# Questions and answers on a nanobody for ribosomal protein bS6

Q: What is the target, and where does the binder sit?

A: The target is bS6, a protein of the small ribosomal subunit, here from a Clostridiaceae bacterium.

Target sequence: MVMNKYETMYIISPTVDDEQGKALVEKFNNLISEHGELEKVEEWGRKKLAYEVQDQKEGYYVLLYFSANPEFPAELERNFKINENILKYLILNKED

The site combines strand residues, among them Glu7, Met9, Trp44, Tyr61, Leu63, Leu90 and Leu92, with a loop at Leu49, Ala50 and Tyr51. It is greasy in the middle, with lysines 47, 48, 88 and 94 around it.

Q: What is the starting binder?

A: It is a nanobody, a single antibody domain that binds mainly through three loops, CDR1, CDR2 and CDR3. Residues are numbered sequentially along each chain.

Starting sequence: EVQLVESGGGLVQAGGSLRLSCVASGIDFARAELAWYRQPPGNERDWVATIILRFAEYADSVKGRFTVSRDNAKNTLYLQMNSLEPEDTATYYCWDNENDIWGQGTLVTVSS

Here is the predicted structure of the unmutated complex.
Amino acid sequence: MVMNKYETMYIISPTVDDEQGKALVEKFNNLISEHGELEKVEEWGRKKLAYEVQDQKEGYYVLLYFSANPEFPAELERNFKINENILKYLILNKED
Amino acid sequence: EVQLVESGGGLVQAGGSLRLSCVASGIDFARAELAWYRQPPGNERDWVATIILRFAEYADSVKGRFTVSRDNAKNTLYLQMNSLEPEDTATYYCWDNENDIWGQGTLVTVSS
């Protein structure tokens, strides 16, 4: 089984309360753990955005390090895209 | 104290290239969220590019032509600008998110 190492940073909308935010973080941690190995979670907290996204000027930054098969990043991206409370996300393959 | 110093601006013909530098001091550079902005003459300051760790993003107007990068050993942020157009004429600023600090800017003029 081929496993690649990835980094992702996603940004939760500031309109989400603490409980909803915690649930979102757990959701994506679980999703990754179901499809690979979650290596590290860093919650960077609320930060200003360099540009306005969905009329928001800040967001809650979460950085994840994980290993998964090469097909999983597309699934993770789909899960980010469909969630209205995720302002932005970026996924990088550390092996590239 | 936190300081950002831009350099590398100048006069260039359309289609040309320039590389801007921003030397940072007093910040945790390796983990900093840093950005380039530009202010065209008589206009508002516009976002150009952002970099945090290895993640980079670009404004649509510069995507494919500009590349942001960083050298953590030199505490230096770069902006490589290719295929320059007269509309890219502006004073370019670097910005540090954590401290909300700007450099003094470096002027880029693209002649047609």

In its model, CDR2 covers the greasy strands, while CDR1 and CDR3 supply mostly charged and polar contacts.

Q: How should the rounds be read?

A: Each round tests substitutions on the template, the best design so far. Structures and outcomes alike are computed, and nothing here was measured in a laboratory.

## 1. Phenylalanine 29 to tryptophan

Q: Binder residue Phe29, in CDR1, has no steady contact with the target. What does a larger aromatic ring do here?

A: The substitution is predicted to be neutral, and the template stays as it is. Trp29 makes no steady target contact either, which probably explains why so little changes.

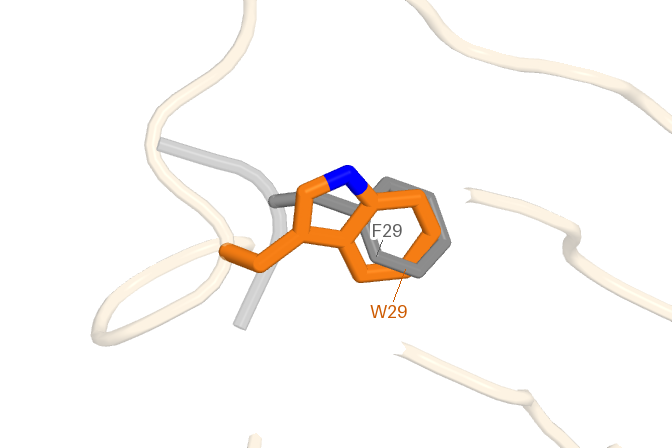
Phenylalanine 29 to tryptophan, with the old side chain in gray and the new one in orange; target residues would be blue, but none is close enough to be drawn. Dashes in these pictures mark polar contacts in a single prediction; only those that persist from model to model count as bonds in the text.

## 2. Phenylalanine 55 to leucine

Q: Phe55, in CDR2, packs against target residues Glu7, Thr8, Met9, Leu63, Leu90 and Leu92. How does leucine fare in its place?

A: The design ranks worse, so Phe55 stays. Leu55 keeps only Leu90 and Leu92, although the binder's Arg54 now also packs on Leu92. The smaller side chain probably covers less of the greasy surface.

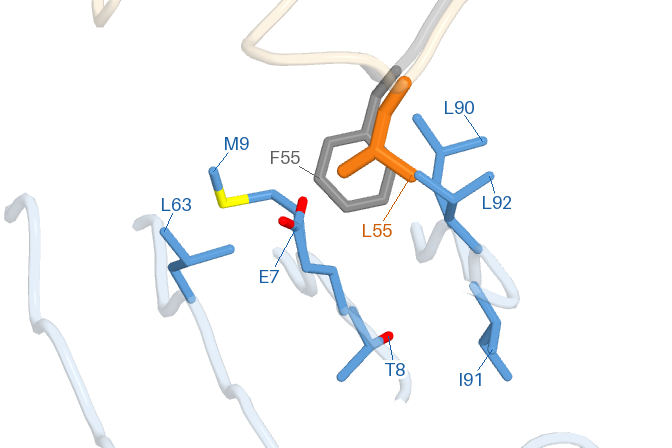
Phenylalanine 55 to leucine, beside target residues Glu7, Thr8, Met9, Leu63, Leu90, Ile91 and Leu92.

## 3. Arginine 31 to aspartate, glutamate 33 to isoleucine, aspartate 100 to tryptophan

Q: In CDR1, Arg31 pairs with the target's Glu42 and packs on Trp44, while Glu33 hydrogen-bonds to Tyr61. In CDR3, Asp100 forms a salt bridge with Lys48. What if all three change together?

A: The modelled interface deteriorates greatly, and the template is kept. The model no longer places the binder reliably, so new contacts cannot be read. Losing two charge pairs may contribute, but the three substitutions cannot be told apart.

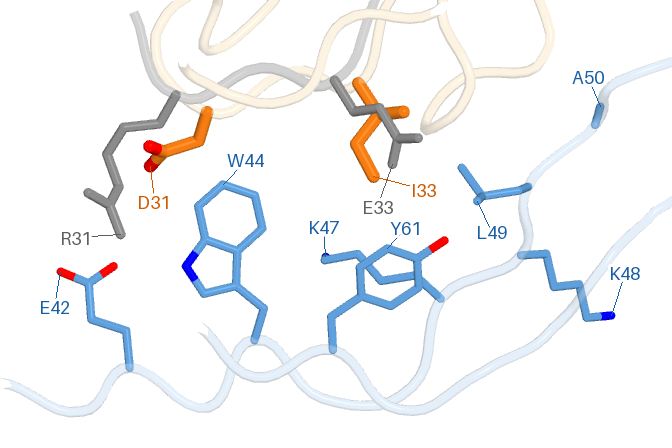
Arginine 31 to aspartate and glutamate 33 to isoleucine, near target residues Glu42, Trp44, Lys47, Lys48, Leu49, Ala50 and Tyr61.

## 4. Isoleucine 52 to alanine

Q: Ile52, in CDR2, packs on the target's Met9, Trp44 and Tyr61. Can alanine replace it?

A: This substitution is predicted to be deleterious, and Ile52 remains. Ala52 only grazes Met9 and Trp44. Elsewhere the binder's Glu98 gains a salt bridge with Lys47, which does not rescue the ranking. Alanine is probably too small to fill the space.

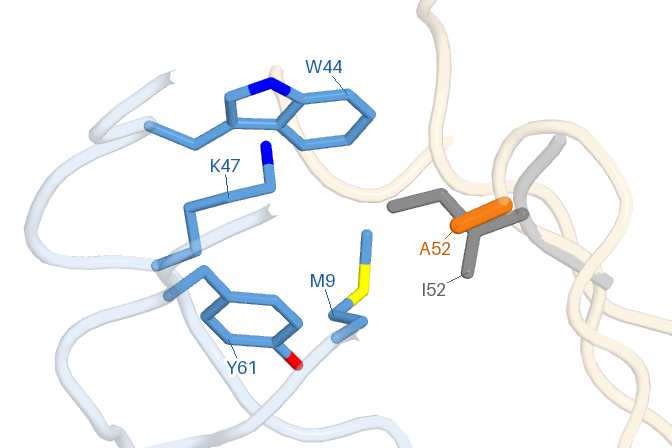
Isoleucine 52 to alanine, with target residues Met9, Trp44, Lys47 and Tyr61.

## 5. Alanine 56 to threonine

Q: Ala56, in CDR2, has no steady target contact. What happens when it becomes threonine?

A: The design ranks far better, and Thr56 enters the template. Yet Thr56 does not touch the target steadily, and the model even loses Arg31's packing on Trp44 and Thr50's on Ala50. The contacts do not explain the gain; an effect on the shape of the binder's own loop is possible.

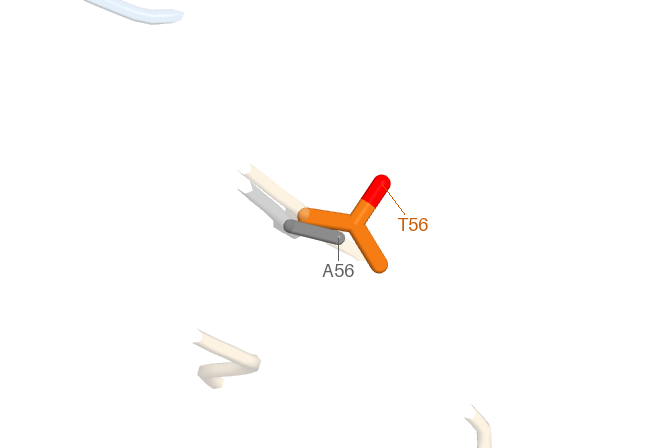
Alanine 56 to threonine, with no target residue close enough to be drawn.

## 6. Leucine 53 to serine

Q: Leu53, in CDR2, packs on the target's Trp44 and Leu63. How does a small polar side chain do there?

A: Serine is expected to hurt badly, and Leu53 is retained. The binder's placement becomes unreliable, leaving no new contacts to interpret. Serine offers less greasy surface to Trp44 and Leu63, a plausible reason for the drop.

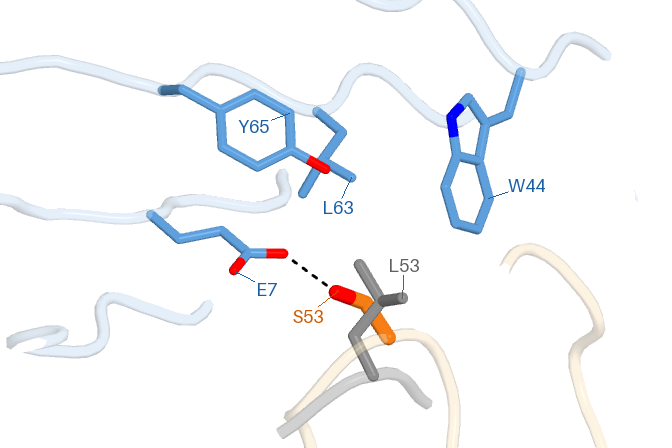
Leucine 53 to serine, near target residues Glu7, Trp44, Leu63 and Tyr65.

## 7. Leucine 53 to arginine, asparagine 97 to tyrosine, aspartate 100 to asparagine

Q: Leu53 still packs on Trp44 and Leu63. In CDR3, Asn97 hydrogen-bonds to Lys47 and to the backbone of Lys48, and Asp100 pairs with Lys48. What does changing all three do?

A: The design ranks far worse, and the template is unchanged. Again the model finds no placement it can trust. Asn100 has lost the negative charge that faced Lys48, which may matter, but the blame cannot be divided among the three.

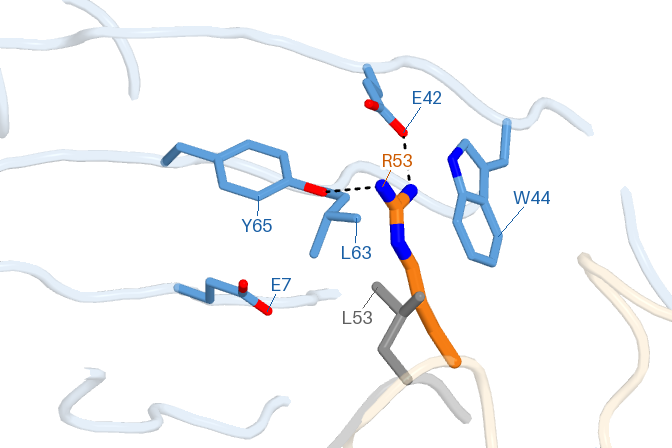
Leucine 53 to arginine, near target residues Glu7, Glu42, Trp44, Leu63 and Tyr65.

## 8. Aspartate 100 to serine

Q: Asp100 alone now becomes serine. Is its salt bridge with the target's Lys48 replaceable by a neutral polar group?

A: The modelled interface deteriorates greatly, so Asp100 stays. Ser100 does hydrogen-bond to Lys48, and Arg31, Glu33 and Asn97 pick up contacts with Trp44, Tyr61 and Lys48. Lost are Glu33's salt bridge and Asn97's hydrogen bond with Lys47, and Trp95's packing on Ala50. The missing negative charge is the likeliest reason.

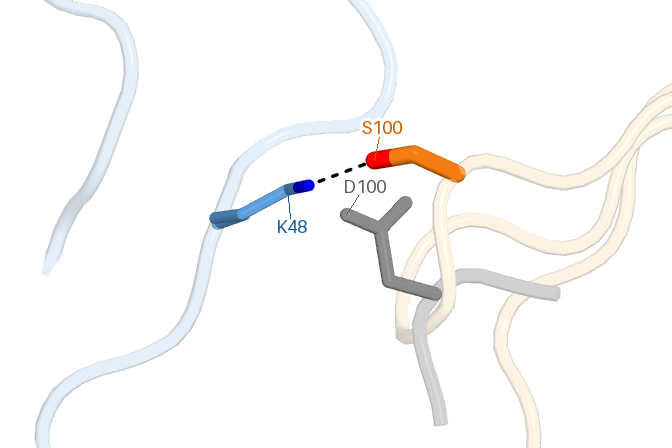
Aspartate 100 to serine, beside target residue Lys48.

## 9. Leucine 53 to phenylalanine, arginine 54 to aspartate, phenylalanine 55 to tyrosine

Q: These three neighbours lie in CDR2. Leu53 packs on Trp44 and Leu63; Arg54 packs on Lys94 and hydrogen-bonds to its backbone; Phe55 covers Glu7, Thr8, Met9, Leu63, Leu90 and Leu92. What does the trio bring?

A: Together they are predicted to be deleterious, and none is adopted. Phe53 keeps its contacts and adds Leu92, but Asp54 merely brushes Leu92 and Tyr55 packs only on Leu90. Arg31 and Glu33 gain hydrogen bonds to Tyr65 and Tyr61, while a salt bridge to Lys47 passes from Glu33 to Glu98. The shrunken contact at 55 may weigh most, though the trio hides each share.

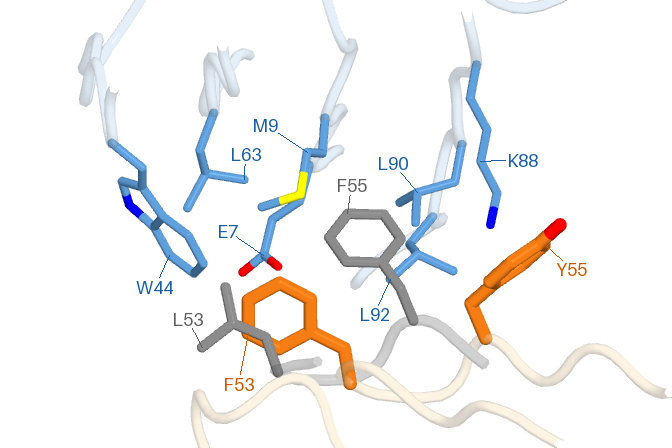
Leucine 53 to phenylalanine and phenylalanine 55 to tyrosine, near target residues Glu7, Met9, Trp44, Leu63, Lys88, Leu90 and Leu92.

## 10. Phenylalanine 29 to tryptophan, leucine 53 to aspartate, phenylalanine 55 to leucine

Q: Phe29 touches nothing steadily, Leu53 packs on Trp44 and Leu63, and Phe55 covers the patch from Glu7 to Leu92. How does this combination rank?

A: It ranks better, and all three substitutions join the template. Leu55 now packs on Glu7, Thr8, Met9, Leu90, Ile91 and Leu92. Arg31 packs on Trp44 and Glu33 contacts Tyr61, but their salt bridges with Glu42 and Lys47 disappear, as does Ile52's packing on Met9. Asp53 sits near Glu7, a like charge that should be unfavourable, so the contacts do not fully explain the gain, nor can it be credited to one substitution.

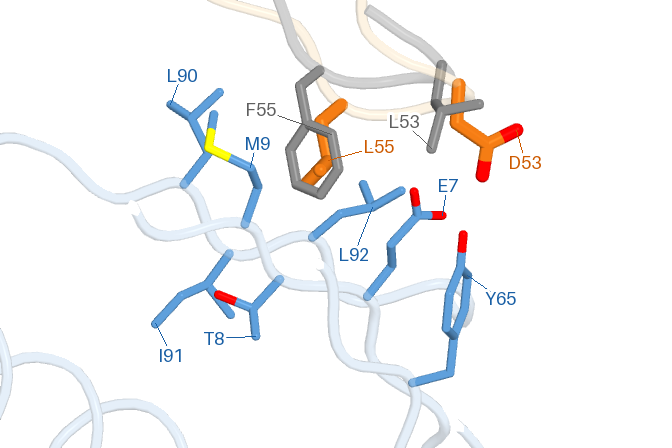
Leucine 53 to aspartate and phenylalanine 55 to leucine, with target residues Glu7, Thr8, Met9, Tyr65, Leu90, Ile91 and Leu92.

## 11. Arginine 31 to tyrosine, isoleucine 52 to glycine, aspartate 53 to leucine

Q: In the new template, Arg31 packs on Trp44 and hydrogen-bonds to its backbone, Ile52 packs on Trp44 and Tyr61, and Asp53 lies against Glu7. What if all three are replaced?

A: The design ranks far worse and is set aside. No dependable placement emerges. Glycine has no side chain to fill Ile52's space, a likely contributor, but the individual effects remain mixed.

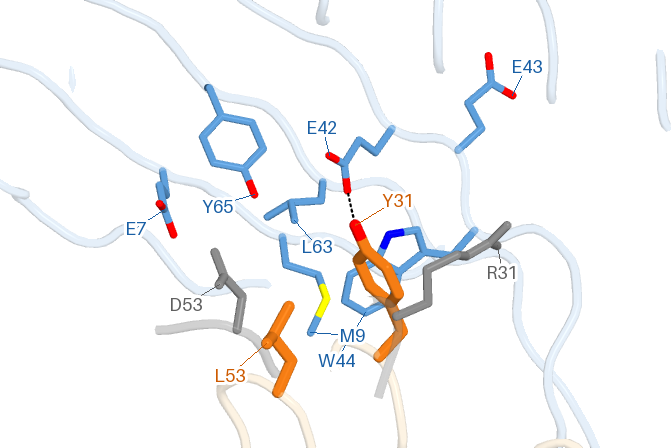
Arginine 31 to tyrosine and aspartate 53 to leucine, near target residues Glu7, Met9, Glu42, Glu43, Trp44, Leu63 and Tyr65.

## 12. Asparagine 97 to histidine

Q: Asn97, in CDR3, hydrogen-bonds to the backbone of the target's Lys48. Does histidine serve as well?

A: Histidine is expected to hurt severely, and Asn97 stays. Oddly, His97 keeps that hydrogen bond and packs on Lys47 and Lys48, while Asp53 gains a hydrogen bond to Tyr65. The contacts do not account for the fall; the rigid ring may simply fit poorly.

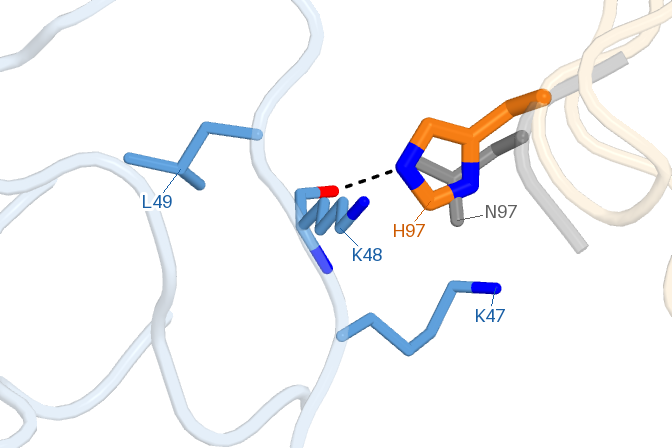
Asparagine 97 to histidine, beside target residues Lys47, Lys48 and Leu49.

## 13. Asparagine 97 to leucine

Q: What if the same Asn97, with its hydrogen bond to the Lys48 backbone, becomes a greasy leucine?

A: The modelled interface deteriorates greatly, and the template holds. The binder's position can no longer be trusted. Leucine cannot make a side-chain hydrogen bond, and its greasy surface probably suits the lysines poorly.

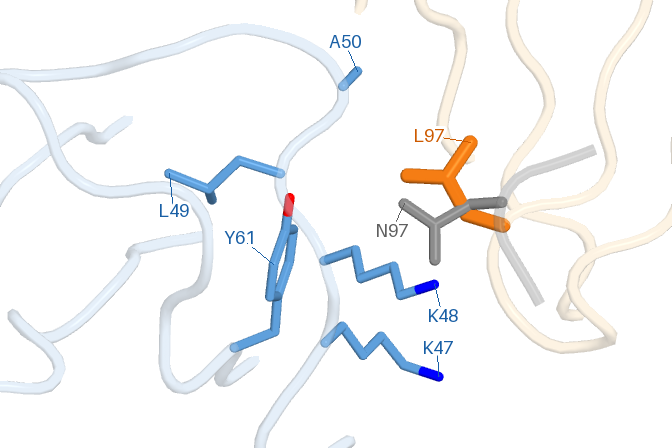
Asparagine 97 to leucine, near target residues Lys47, Lys48, Leu49, Ala50 and Tyr61.

## 14. Threonine 50 to serine

Q: Thr50, in CDR2, makes slight contact with the target's Ala50. Does trimming it to serine matter?

A: The prediction is neutral, and Thr50 is kept. Ser50 makes the same faint contact, while Leu55 loses its packing on Thr8. So small a change at a marginal contact would be expected to do little.

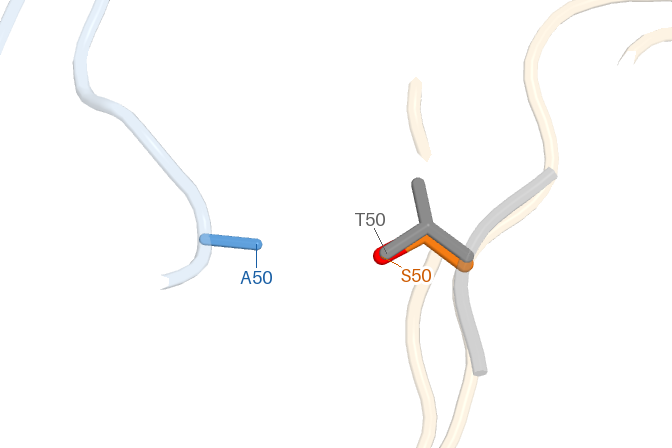
Threonine 50 to serine, beside target residue Ala50.

## 15. Alanine 30 to glycine

Q: Ala30, in CDR1, lightly touches the target's Trp44. What follows from removing its methyl group?

A: The two designs rank about level, and Ala30 remains. Gly30 touches Trp44 just as lightly, so there was probably little contact to lose.

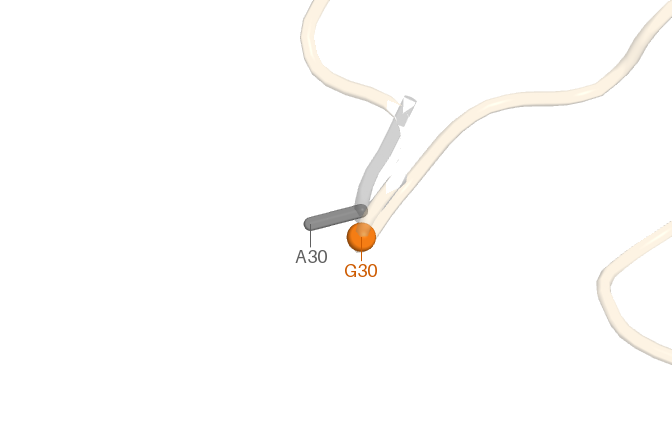
Alanine 30 to glycine, with no target residue close enough to be drawn.

## 16. Asparagine 97 to glutamine

Q: Glutamine carries the same amide group as Asn97 on a longer chain. Can it take over beside the Lys48 backbone?

A: It is predicted to be neutral, and the template keeps Asn97. Gln97 packs on Lys47 instead of holding the Lys48 backbone, and Asp53 gains a hydrogen bond to Tyr65. The shared amide may be what makes glutamine tolerable where histidine and leucine are not.

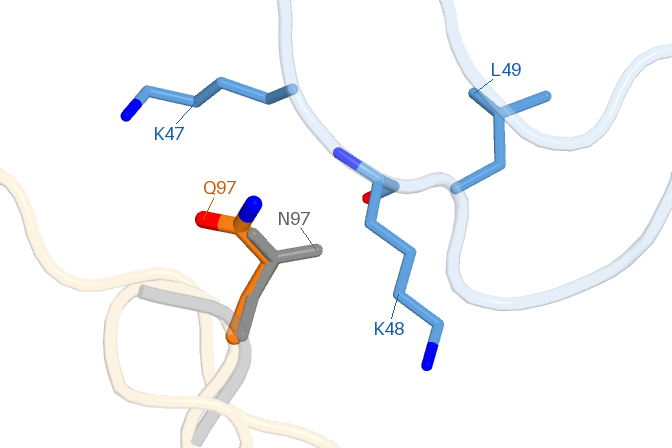
Asparagine 97 to glutamine, beside target residues Lys47, Lys48 and Leu49.

## 17. Glutamate 33 to leucine

Q: Glu33, in CDR1, hydrogen-bonds to the target's Tyr61 and packs on it. What does a greasy side chain do instead?

A: The modelled interface improves, and Leu33 enters the template. It gives up the hydrogen bond but still packs on Tyr61. Ile52 also reaches Met9, and Trp95 and Asp100 pack on Lys48. Leucine probably suits the aromatic ring without the cost of burying a charge.

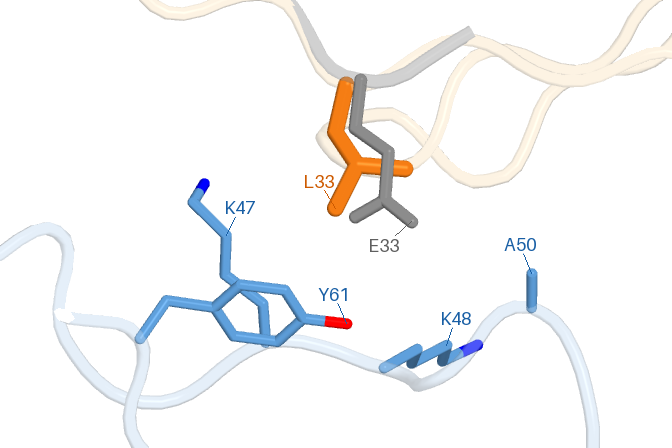
Glutamate 33 to leucine, near target residues Lys47, Lys48, Ala50 and Tyr61.

## 18. Leucine 55 to phenylalanine

Q: Leu55 packs on Glu7, Thr8, Met9, Leu90, Ile91 and Leu92. With Asp53 and Thr56 now alongside, how does phenylalanine do?

A: The design ranks worse, and Leu55 stays. Phe55 touches all the same residues, but Glu57 loses its packing on Lys88 and Leu90, and Asp53 shifts from Glu7 to Leu63. The bulkier ring may be crowding its neighbours.

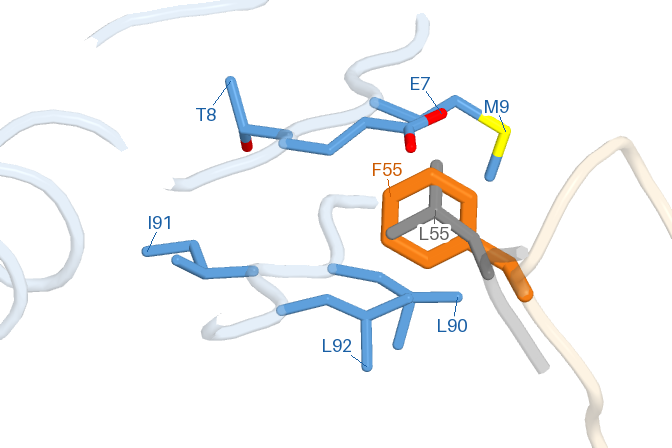
Leucine 55 to phenylalanine, with target residues Glu7, Thr8, Met9, Leu90, Ile91 and Leu92.

## The final design and its lessons

Q: Which design ends up best?

A: The template from round 17, which carries Trp29, Leu33, Asp53, Leu55 and Thr56. It ranks far better than the start, and its modelled interface is confident.

Final sequence: EVQLVESGGGLVQAGGSLRLSCVASGIDWARALLAWYRQPPGNERDWVATIIDRLTEYADSVKGRFTVSRDNAKNTLYLQMNSLEPEDTATYYCWDNENDIWGQGTLVTVSS

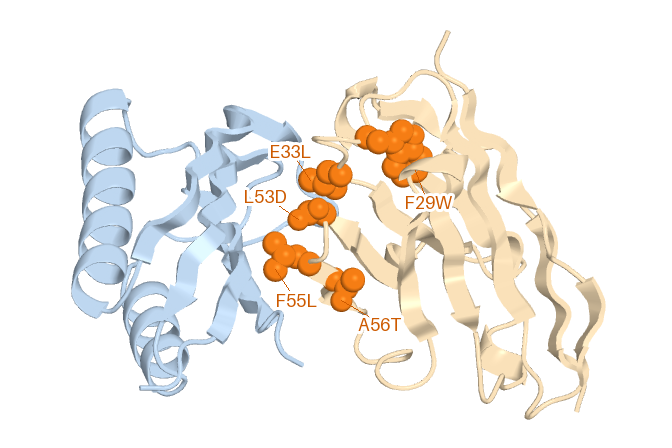
The whole final complex, with the target in pale blue, the binder in pale orange, and the side chains that differ from the start as orange spheres.

Q: What does this target want from a binder?

A: The predictions favor a greasy CDR2 centre. Position 52 needs a side chain with isoleucine's bulk against Met9, Trp44 and Tyr61, since alanine ranks worse. Position 55 needs a greasy one against Met9, Leu90 and Leu92, but the choice depends on its neighbours: phenylalanine is preferred beside Leu53 and Ala56, leucine beside Asp53 and Thr56. Serine at 53 is predicted to be poor in the earlier setting, while aspartate has succeeded only in combination, so its own value is unsettled.

At the lysine edge, position 100 should keep its negative charge for Lys48; serine's hydrogen bond is no substitute. Position 97 favors an amide, asparagine or glutamine, over histidine or leucine. At position 33, leucine against Tyr61 is preferred to glutamate. Arg31 contacts Trp44 and is best left alone, although its replacements were tested only in groups.

Threonine at 56 is strongly favored without touching the target, a reminder that contacts are not the whole story. Positions 29, 30 and 50 tolerate the small changes tried. What to avoid, then, is shrinking Ile52, neutralizing Asp100, or placing a ring or greasy chain at 97.